Substitutions in an antibody Fv modelled against a DUF2489 domain-containing protein

A helix-borne tryptophan, set among small, aliphatic and acidic side chains, is the most distinctive residue of this site on a DUF2489 domain-containing protein from Xanthomonadaceae. The binder is an antibody Fv. Every structure and outcome here comes from computation, and nothing has been measured.

The target sequence, possibly one domain of the protein, is: MTQHMSHEEYIQSVRTRVVEICSGILDGTFPVLEGCRLLSSLRWEAQVDQSDTDFDTFTAIDSETDALPIGEVRRNWDPEALQALEPEIRSATEWASSLALPACKAVVQRFGA

The starting design is: VH: EVQLVQSGPELKKPGASVKVSCKASGYITKSFRMNWVRQAPGQGLEWMGWINTKNGFPTYADDFKGRFVFSLDTSVSTAYLQISSLKAEDTAVYYCERYLFKSNWGQGTLVTVSS VL: DIQVTQSPSSLSASVGDRVTITCITSTDVFKAVNWYQQKPGKVPKLLISGASNLQPGVPSRFSGSGSGTDFTLTISSLQPEDVATYYCLQIVQTPYTFGQGTKVEIK

Residues are numbered sequentially along each chain, not by an antibody scheme. Binder residues are labelled heavy or light, and all others belong to the target. In the starting model, heavy CDR-H3 lies against target Trp95, Leu99 and Glu64. CDR-H1 meets the helix bearing target Asp56 and Ala60, while the light chain reaches target Leu99 and Pro102. Each design modifies the running best, initially the starting design, and is compared with it.

The first design changes heavy Arg33 to Gln in CDR-H1 and heavy Arg98 to His in CDR-H3. The former packs on target Asp56, and the latter forms a salt bridge with target Glu64. The pair is predicted to be damaging and is not retained. No reliable binding arrangement emerges. Removing two positive charges from opposite an acidic helix may be the cause, although the effects cannot be separated.

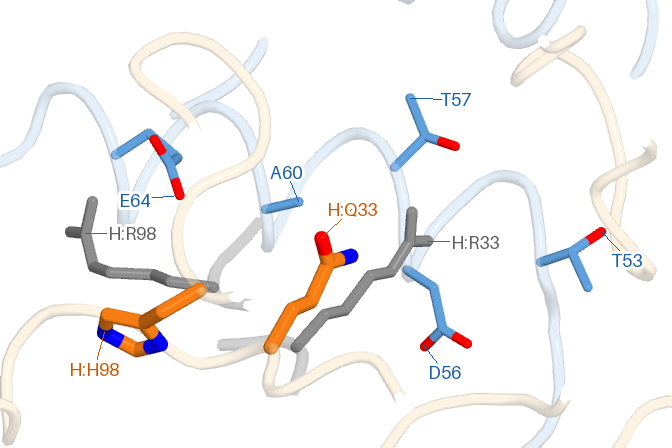
Heavy Arg33 to Gln and heavy Arg98 to His near target Asp56 and Glu64, with old side chains gray, new ones orange and target residues blue. Each close-up shows one of several predicted models, with close polar atoms joined by dashes; only those that persist from model to model count as bonds in the text.

The next design combines light Ser49 to Val, in the framework, with light Gly50 to Thr, in CDR-L2. The original residues only graze target Trp95 and Ser98, respectively. Together the substitutions are predicted to be damaging, and the starting design stands. The complex cannot be modelled with confidence. Two β-branched side chains may crowd the target helix or strain the start of the loop.

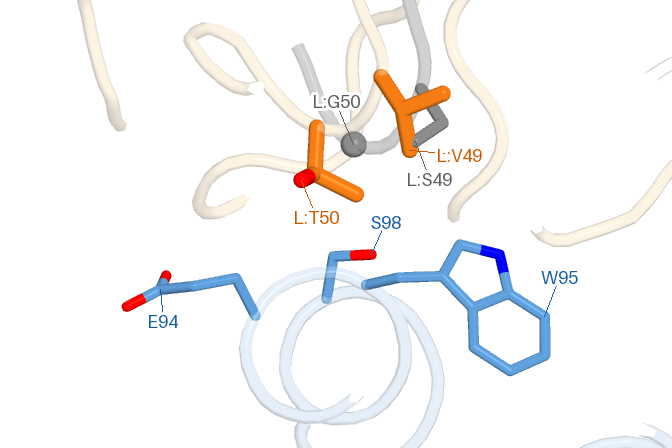
Light Ser49 to Val and light Gly50 to Thr beside target Glu94, Trp95 and Ser98.

Heavy Leu100 to Ser alters a CDR-H3 residue that makes only marginal contact with target Glu64. This substitution is predicted to be advantageous and gives a new running best. The serine packs on target Glu64 and Trp95. Heavy Phe101 gains contact with target Thr65, heavy Lys102 with target Glu88, and light Phe30 with target Lys105, while a backbone hydrogen bond between heavy Lys30 and target Ser63 is lost. A small polar residue probably suits the neighbouring carboxylate and lets the loop settle closer.

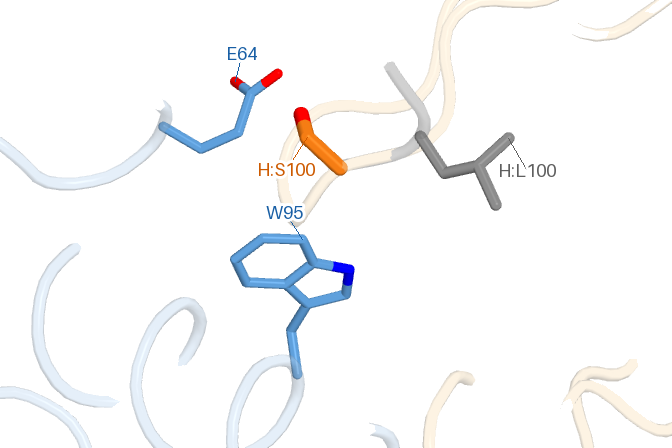
Heavy Leu100 to Ser with target Glu64 and Trp95.

Also in CDR-H3, heavy Phe101 is changed to His. The phenyl ring packs on target Glu64, Thr65, Glu88, Ala92 and Trp95. Histidine is predicted to be damaging, so phenylalanine stays. The imidazole touches target Ser91, Ala92 and Trp95 but no longer reaches the glutamates or the threonine. A smaller, more polar ring seems to fill this space between helices less well.

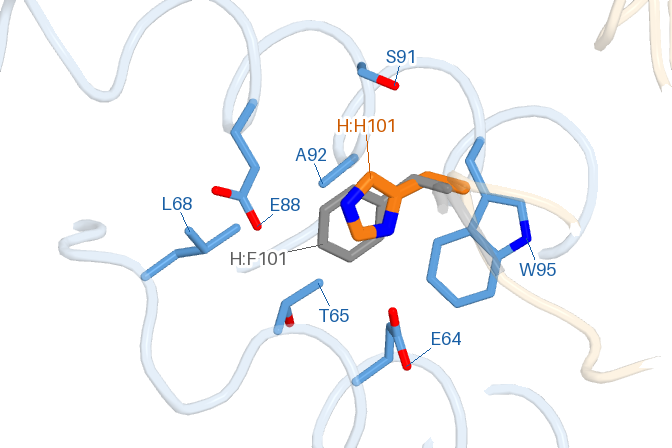
Heavy Phe101 to His among target Glu64, Thr65, Glu88, Ser91, Ala92 and Trp95.

In CDR-H1, heavy Lys30 to Leu is paired with heavy Arg33 to Asp. The lysine forms a salt bridge with target Asp66 and a hydrogen bond to the backbone of target Ser63, whereas the arginine now only brushes target Thr53, Asp56 and Thr57. This combination is predicted to be severely damaging and is discarded. The model gives no dependable placement of the Fv. Leucine cannot reproduce the lysine's polar bonds, and aspartate would bring a like charge near target Asp56, so either could be responsible.

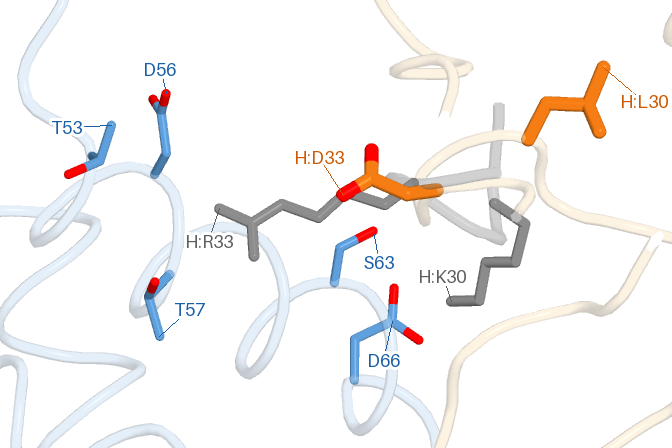
Heavy Lys30 to Leu and heavy Arg33 to Asp near target Asp56, Ser63 and Asp66.

Heavy Phe101 to Leu puts an aliphatic group in place of the ring that spans from target Glu64 and Thr65 to Glu88, Ala92 and Trp95. The change is predicted to be damaging, leaving the running best as it was. Leucine retains only target Ala92 and Trp95, and heavy Lys102 loses its packing and salt bridge with target Glu88. New contacts of heavy Lys30 with target Ser63 and heavy Trp50 with target Thr53 do not compensate. Taken with the histidine result, this suggests that the position needs a large, flat ring and that hydrophobicity alone is insufficient.

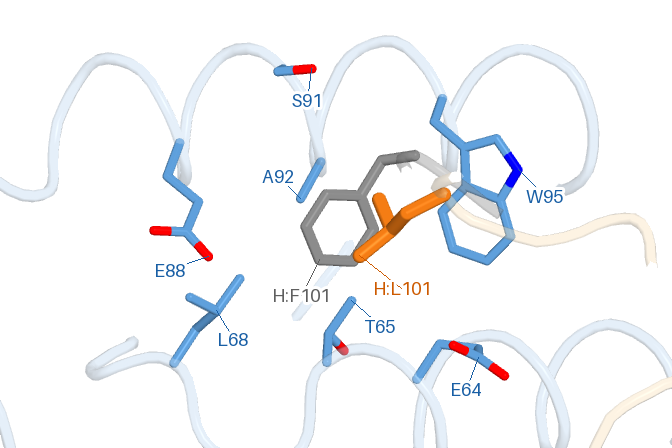
Heavy Phe101 to Leu among target Glu64, Thr65, Glu88, Ala92 and Trp95.

Heavy Arg98 to Gly removes the side chain that pairs with target Glu64. On its own, this substitution is predicted to be severely damaging, and arginine is kept. The Fv has no well-defined position on the target. The salt bridge may be an anchor, which would also fit the earlier design carrying histidine here, though glycine could additionally loosen CDR-H3.

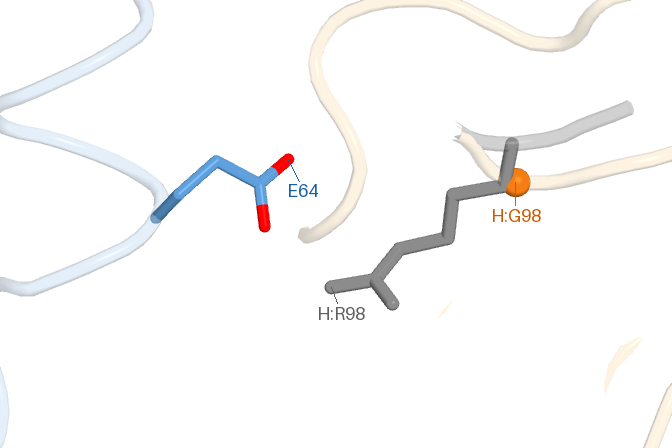
Heavy Arg98 to Gly opposite target Glu64.

Heavy Ser100, which rests against target Glu64 and Trp95, is then changed to Val. The running best keeps its serine, as valine is predicted to be highly damaging. New contacts cannot be assigned reliably. Like the original leucine, valine has no hydroxyl to offer the glutamate, and its branching next to the backbone may be especially awkward in a close-fitting loop.

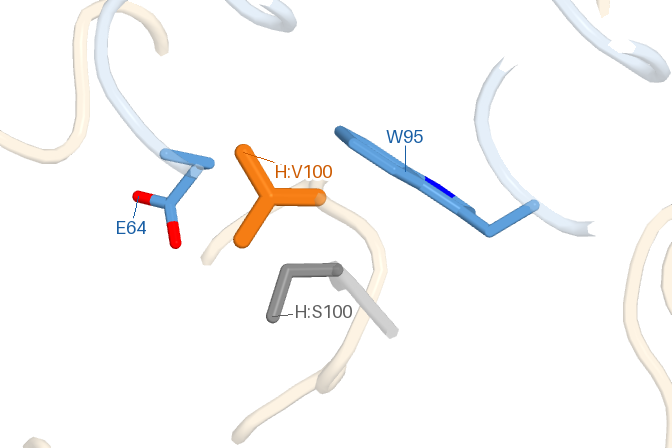
Heavy Ser100 to Val with target Glu64 and Trp95.

Heavy Arg33 to Leu replaces the side chain that skims target Thr53, Asp56 and Thr57. Leucine is predicted to be advantageous and enters the running best. It packs on target Asp56 and Ala60. Heavy Trp50 now meets target Thr53, and hydrogen bonds appear from heavy Asn52 to target Asp56 and from heavy Ser100 to target Glu64. Compact nonpolar packing appears to be worth more here than positive charge. The earlier designs with glutamine or aspartate are consistent with this, although each carried a second substitution.

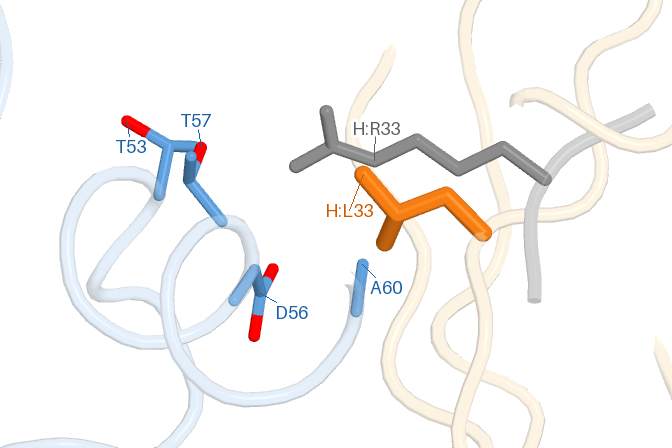
Heavy Arg33 to Leu facing target Thr53, Asp56, Thr57 and Ala60.

Another design joins heavy Phe101 to Tyr with light Thr94 to Val in CDR-L3. The phenylalanine at this stage contacts target Glu64, Glu88, Ser91, Ala92 and Trp95, and the threonine packs on target Thr53. The combination is predicted to be advantageous, and both substitutions are carried forward. Tyrosine packs on target Glu64, Thr65, Glu88, Ala92 and Trp95 and adds a hydrogen bond to Glu88, while valine preserves the contact with target Thr53. A full-sized ring with a polar tip is a plausible explanation, but neither substitution is tested alone.

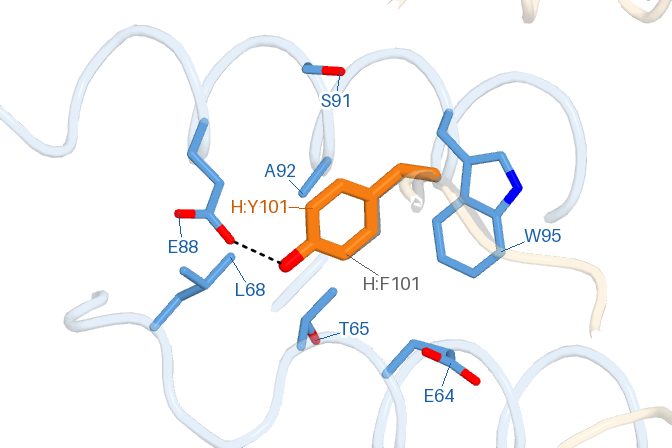
Heavy Phe101 to Tyr near target Glu64, Glu88 and Trp95, in the design that also changes light Thr94 to Val.

Light Val92 to Ala shortens a CDR-L3 side chain lying on target Pro102. The running best changes again, since alanine is predicted to be advantageous. Contact with the proline persists. Heavy Phe32 gains packing on target Thr59 and Ala60, a backbone hydrogen bond with target Ser63 passes from heavy Ser31 to heavy Lys30, and heavy Asn52 loses its packing on target Asp56. The smaller residue may allow the whole Fv to seat a little differently, though the local contact does not explain the gain.

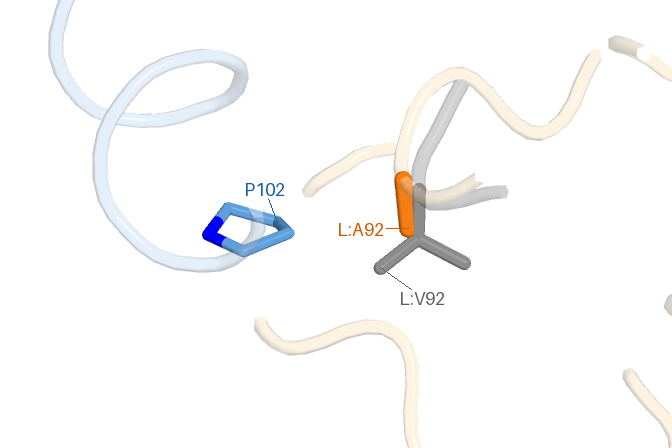
Light Val92 to Ala against target Pro102.

The adjacent light Gln93, which has no persistent target contact, is changed to Arg. This is predicted to be tolerated without clear benefit and is not adopted. Arginine forms a salt bridge with target Asp54 but also approaches target Arg110, so attraction and repulsion may roughly cancel.

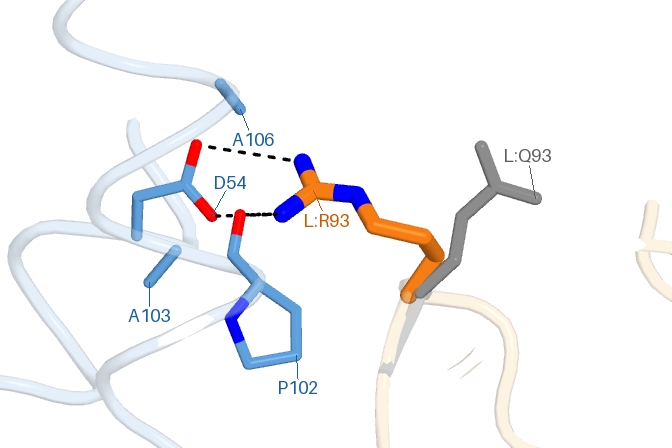
Light Gln93 to Arg near target Asp54, Pro102, Ala103 and Ala106.

Heavy Phe57 to Tyr adds a hydroxyl to the CDR-H2 ring that lies on the target loop residues Gln50 and Ser51. The substitution is predicted to be neutral, and phenylalanine remains. Tyrosine touches the same residues, and its hydroxyl apparently finds no useful partner.

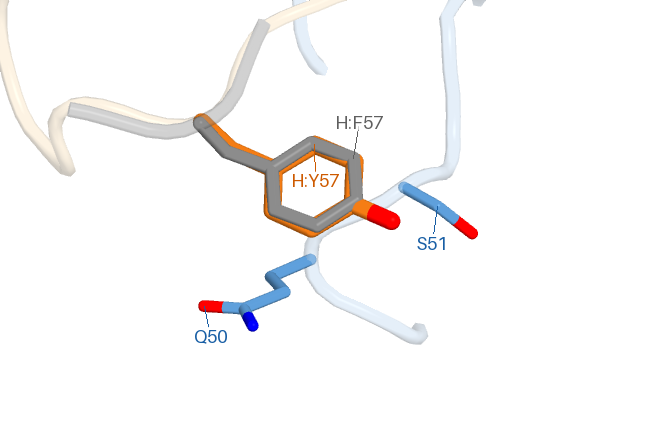
Heavy Phe57 to Tyr beside target Gln50 and Ser51.

Heavy Thr29 to Ser concerns a CDR-H1 residue with no consistent contact with the target. Serine is predicted to be tolerated, with essentially no change, and the running best is unaltered. It too stays clear of the target, which probably explains why the missing methyl group matters little.

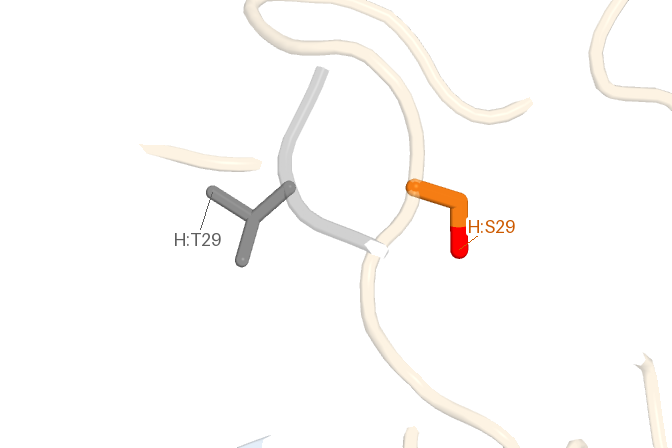
Heavy Thr29 to Ser, with no target residue close enough to be drawn.

Heavy Phe32 to Leu, in CDR-H1, is combined with light Ala32 to Tyr, in CDR-L1. The phenylalanine covers target Asp56, Thr59 and Ala60, while the alanine scarcely reaches target Ser98 and Pro102. The pair is predicted to be damaging and is set aside. Leucine merely grazes target Glu64. Tyrosine packs on target Leu101 and Pro102, but light Phe30 loses those same contacts, and heavy Tyr99 leaves target Ala60. Gains elsewhere, including light Ile91 on target Ser98, do not make up for this. Lost aromatic packing, displacement of light Phe30, or both could account for the result.

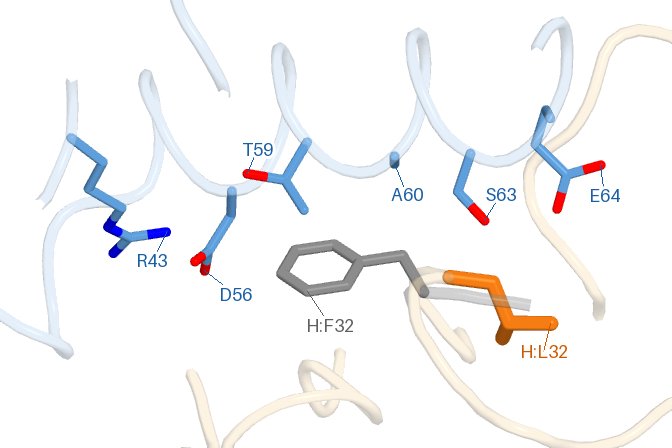
Heavy Phe32 to Leu near target Asp56, Thr59, Ala60 and Glu64, in the design that also changes light Ala32 to Tyr.

The best design overall carries heavy Arg33 to Leu, heavy Leu100 to Ser, heavy Phe101 to Tyr, light Val92 to Ala and light Thr94 to Val. Its interface is modelled with confidence, and it is predicted to be far better than the starting design.

Its sequence is: VH: EVQLVQSGPELKKPGASVKVSCKASGYITKSFLMNWVRQAPGQGLEWMGWINTKNGFPTYADDFKGRFVFSLDTSVSTAYLQISSLKAEDTAVYYCERYSYKSNWGQGTLVTVSS VL: DIQVTQSPSSLSASVGDRVTITCITSTDVFKAVNWYQQKPGKVPKLLISGASNLQPGVPSRFSGSGSGTDFTLTISSLQPEDVATYYCLQIAQVPYTFGQGTKVEIK

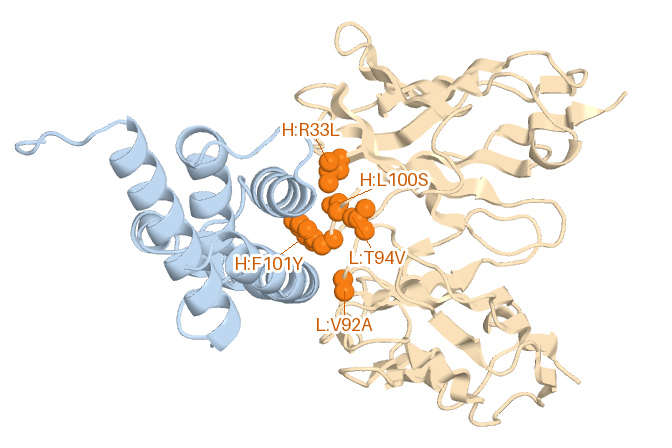
The whole final complex, with the target pale blue, the binder pale orange and side chains that differ from the start as orange spheres.

For this target, the predictions favor an interface centred on CDR-H3. Heavy Arg98 supplies a positive charge and heavy Ser100 a small hydrogen-bonding group, both directed at target Glu64. Heavy Tyr99 covers target Ala60, Trp95 and Leu99, and heavy position 101 calls for a large aromatic ring against target Trp95, with tyrosine also bonding to target Glu88. Around target Asp56 and Ala60, the models favor nonpolar packing by heavy Phe32 and Leu33, with hydrogen bonds to the aspartate from heavy Trp50 and Asn52. Target Pro102 is best met by a small residue at light position 92, alongside the ring of light Phe30.

The predictions argue against removing heavy Arg98, placing valine or leucine at heavy position 100, or shrinking the side chain at heavy position 101. Less certainly, because the evidence comes from paired substitutions, they disfavor an acid at heavy position 33, loss of heavy Lys30 or Phe32, and added bulk at light positions 32, 49 and 50.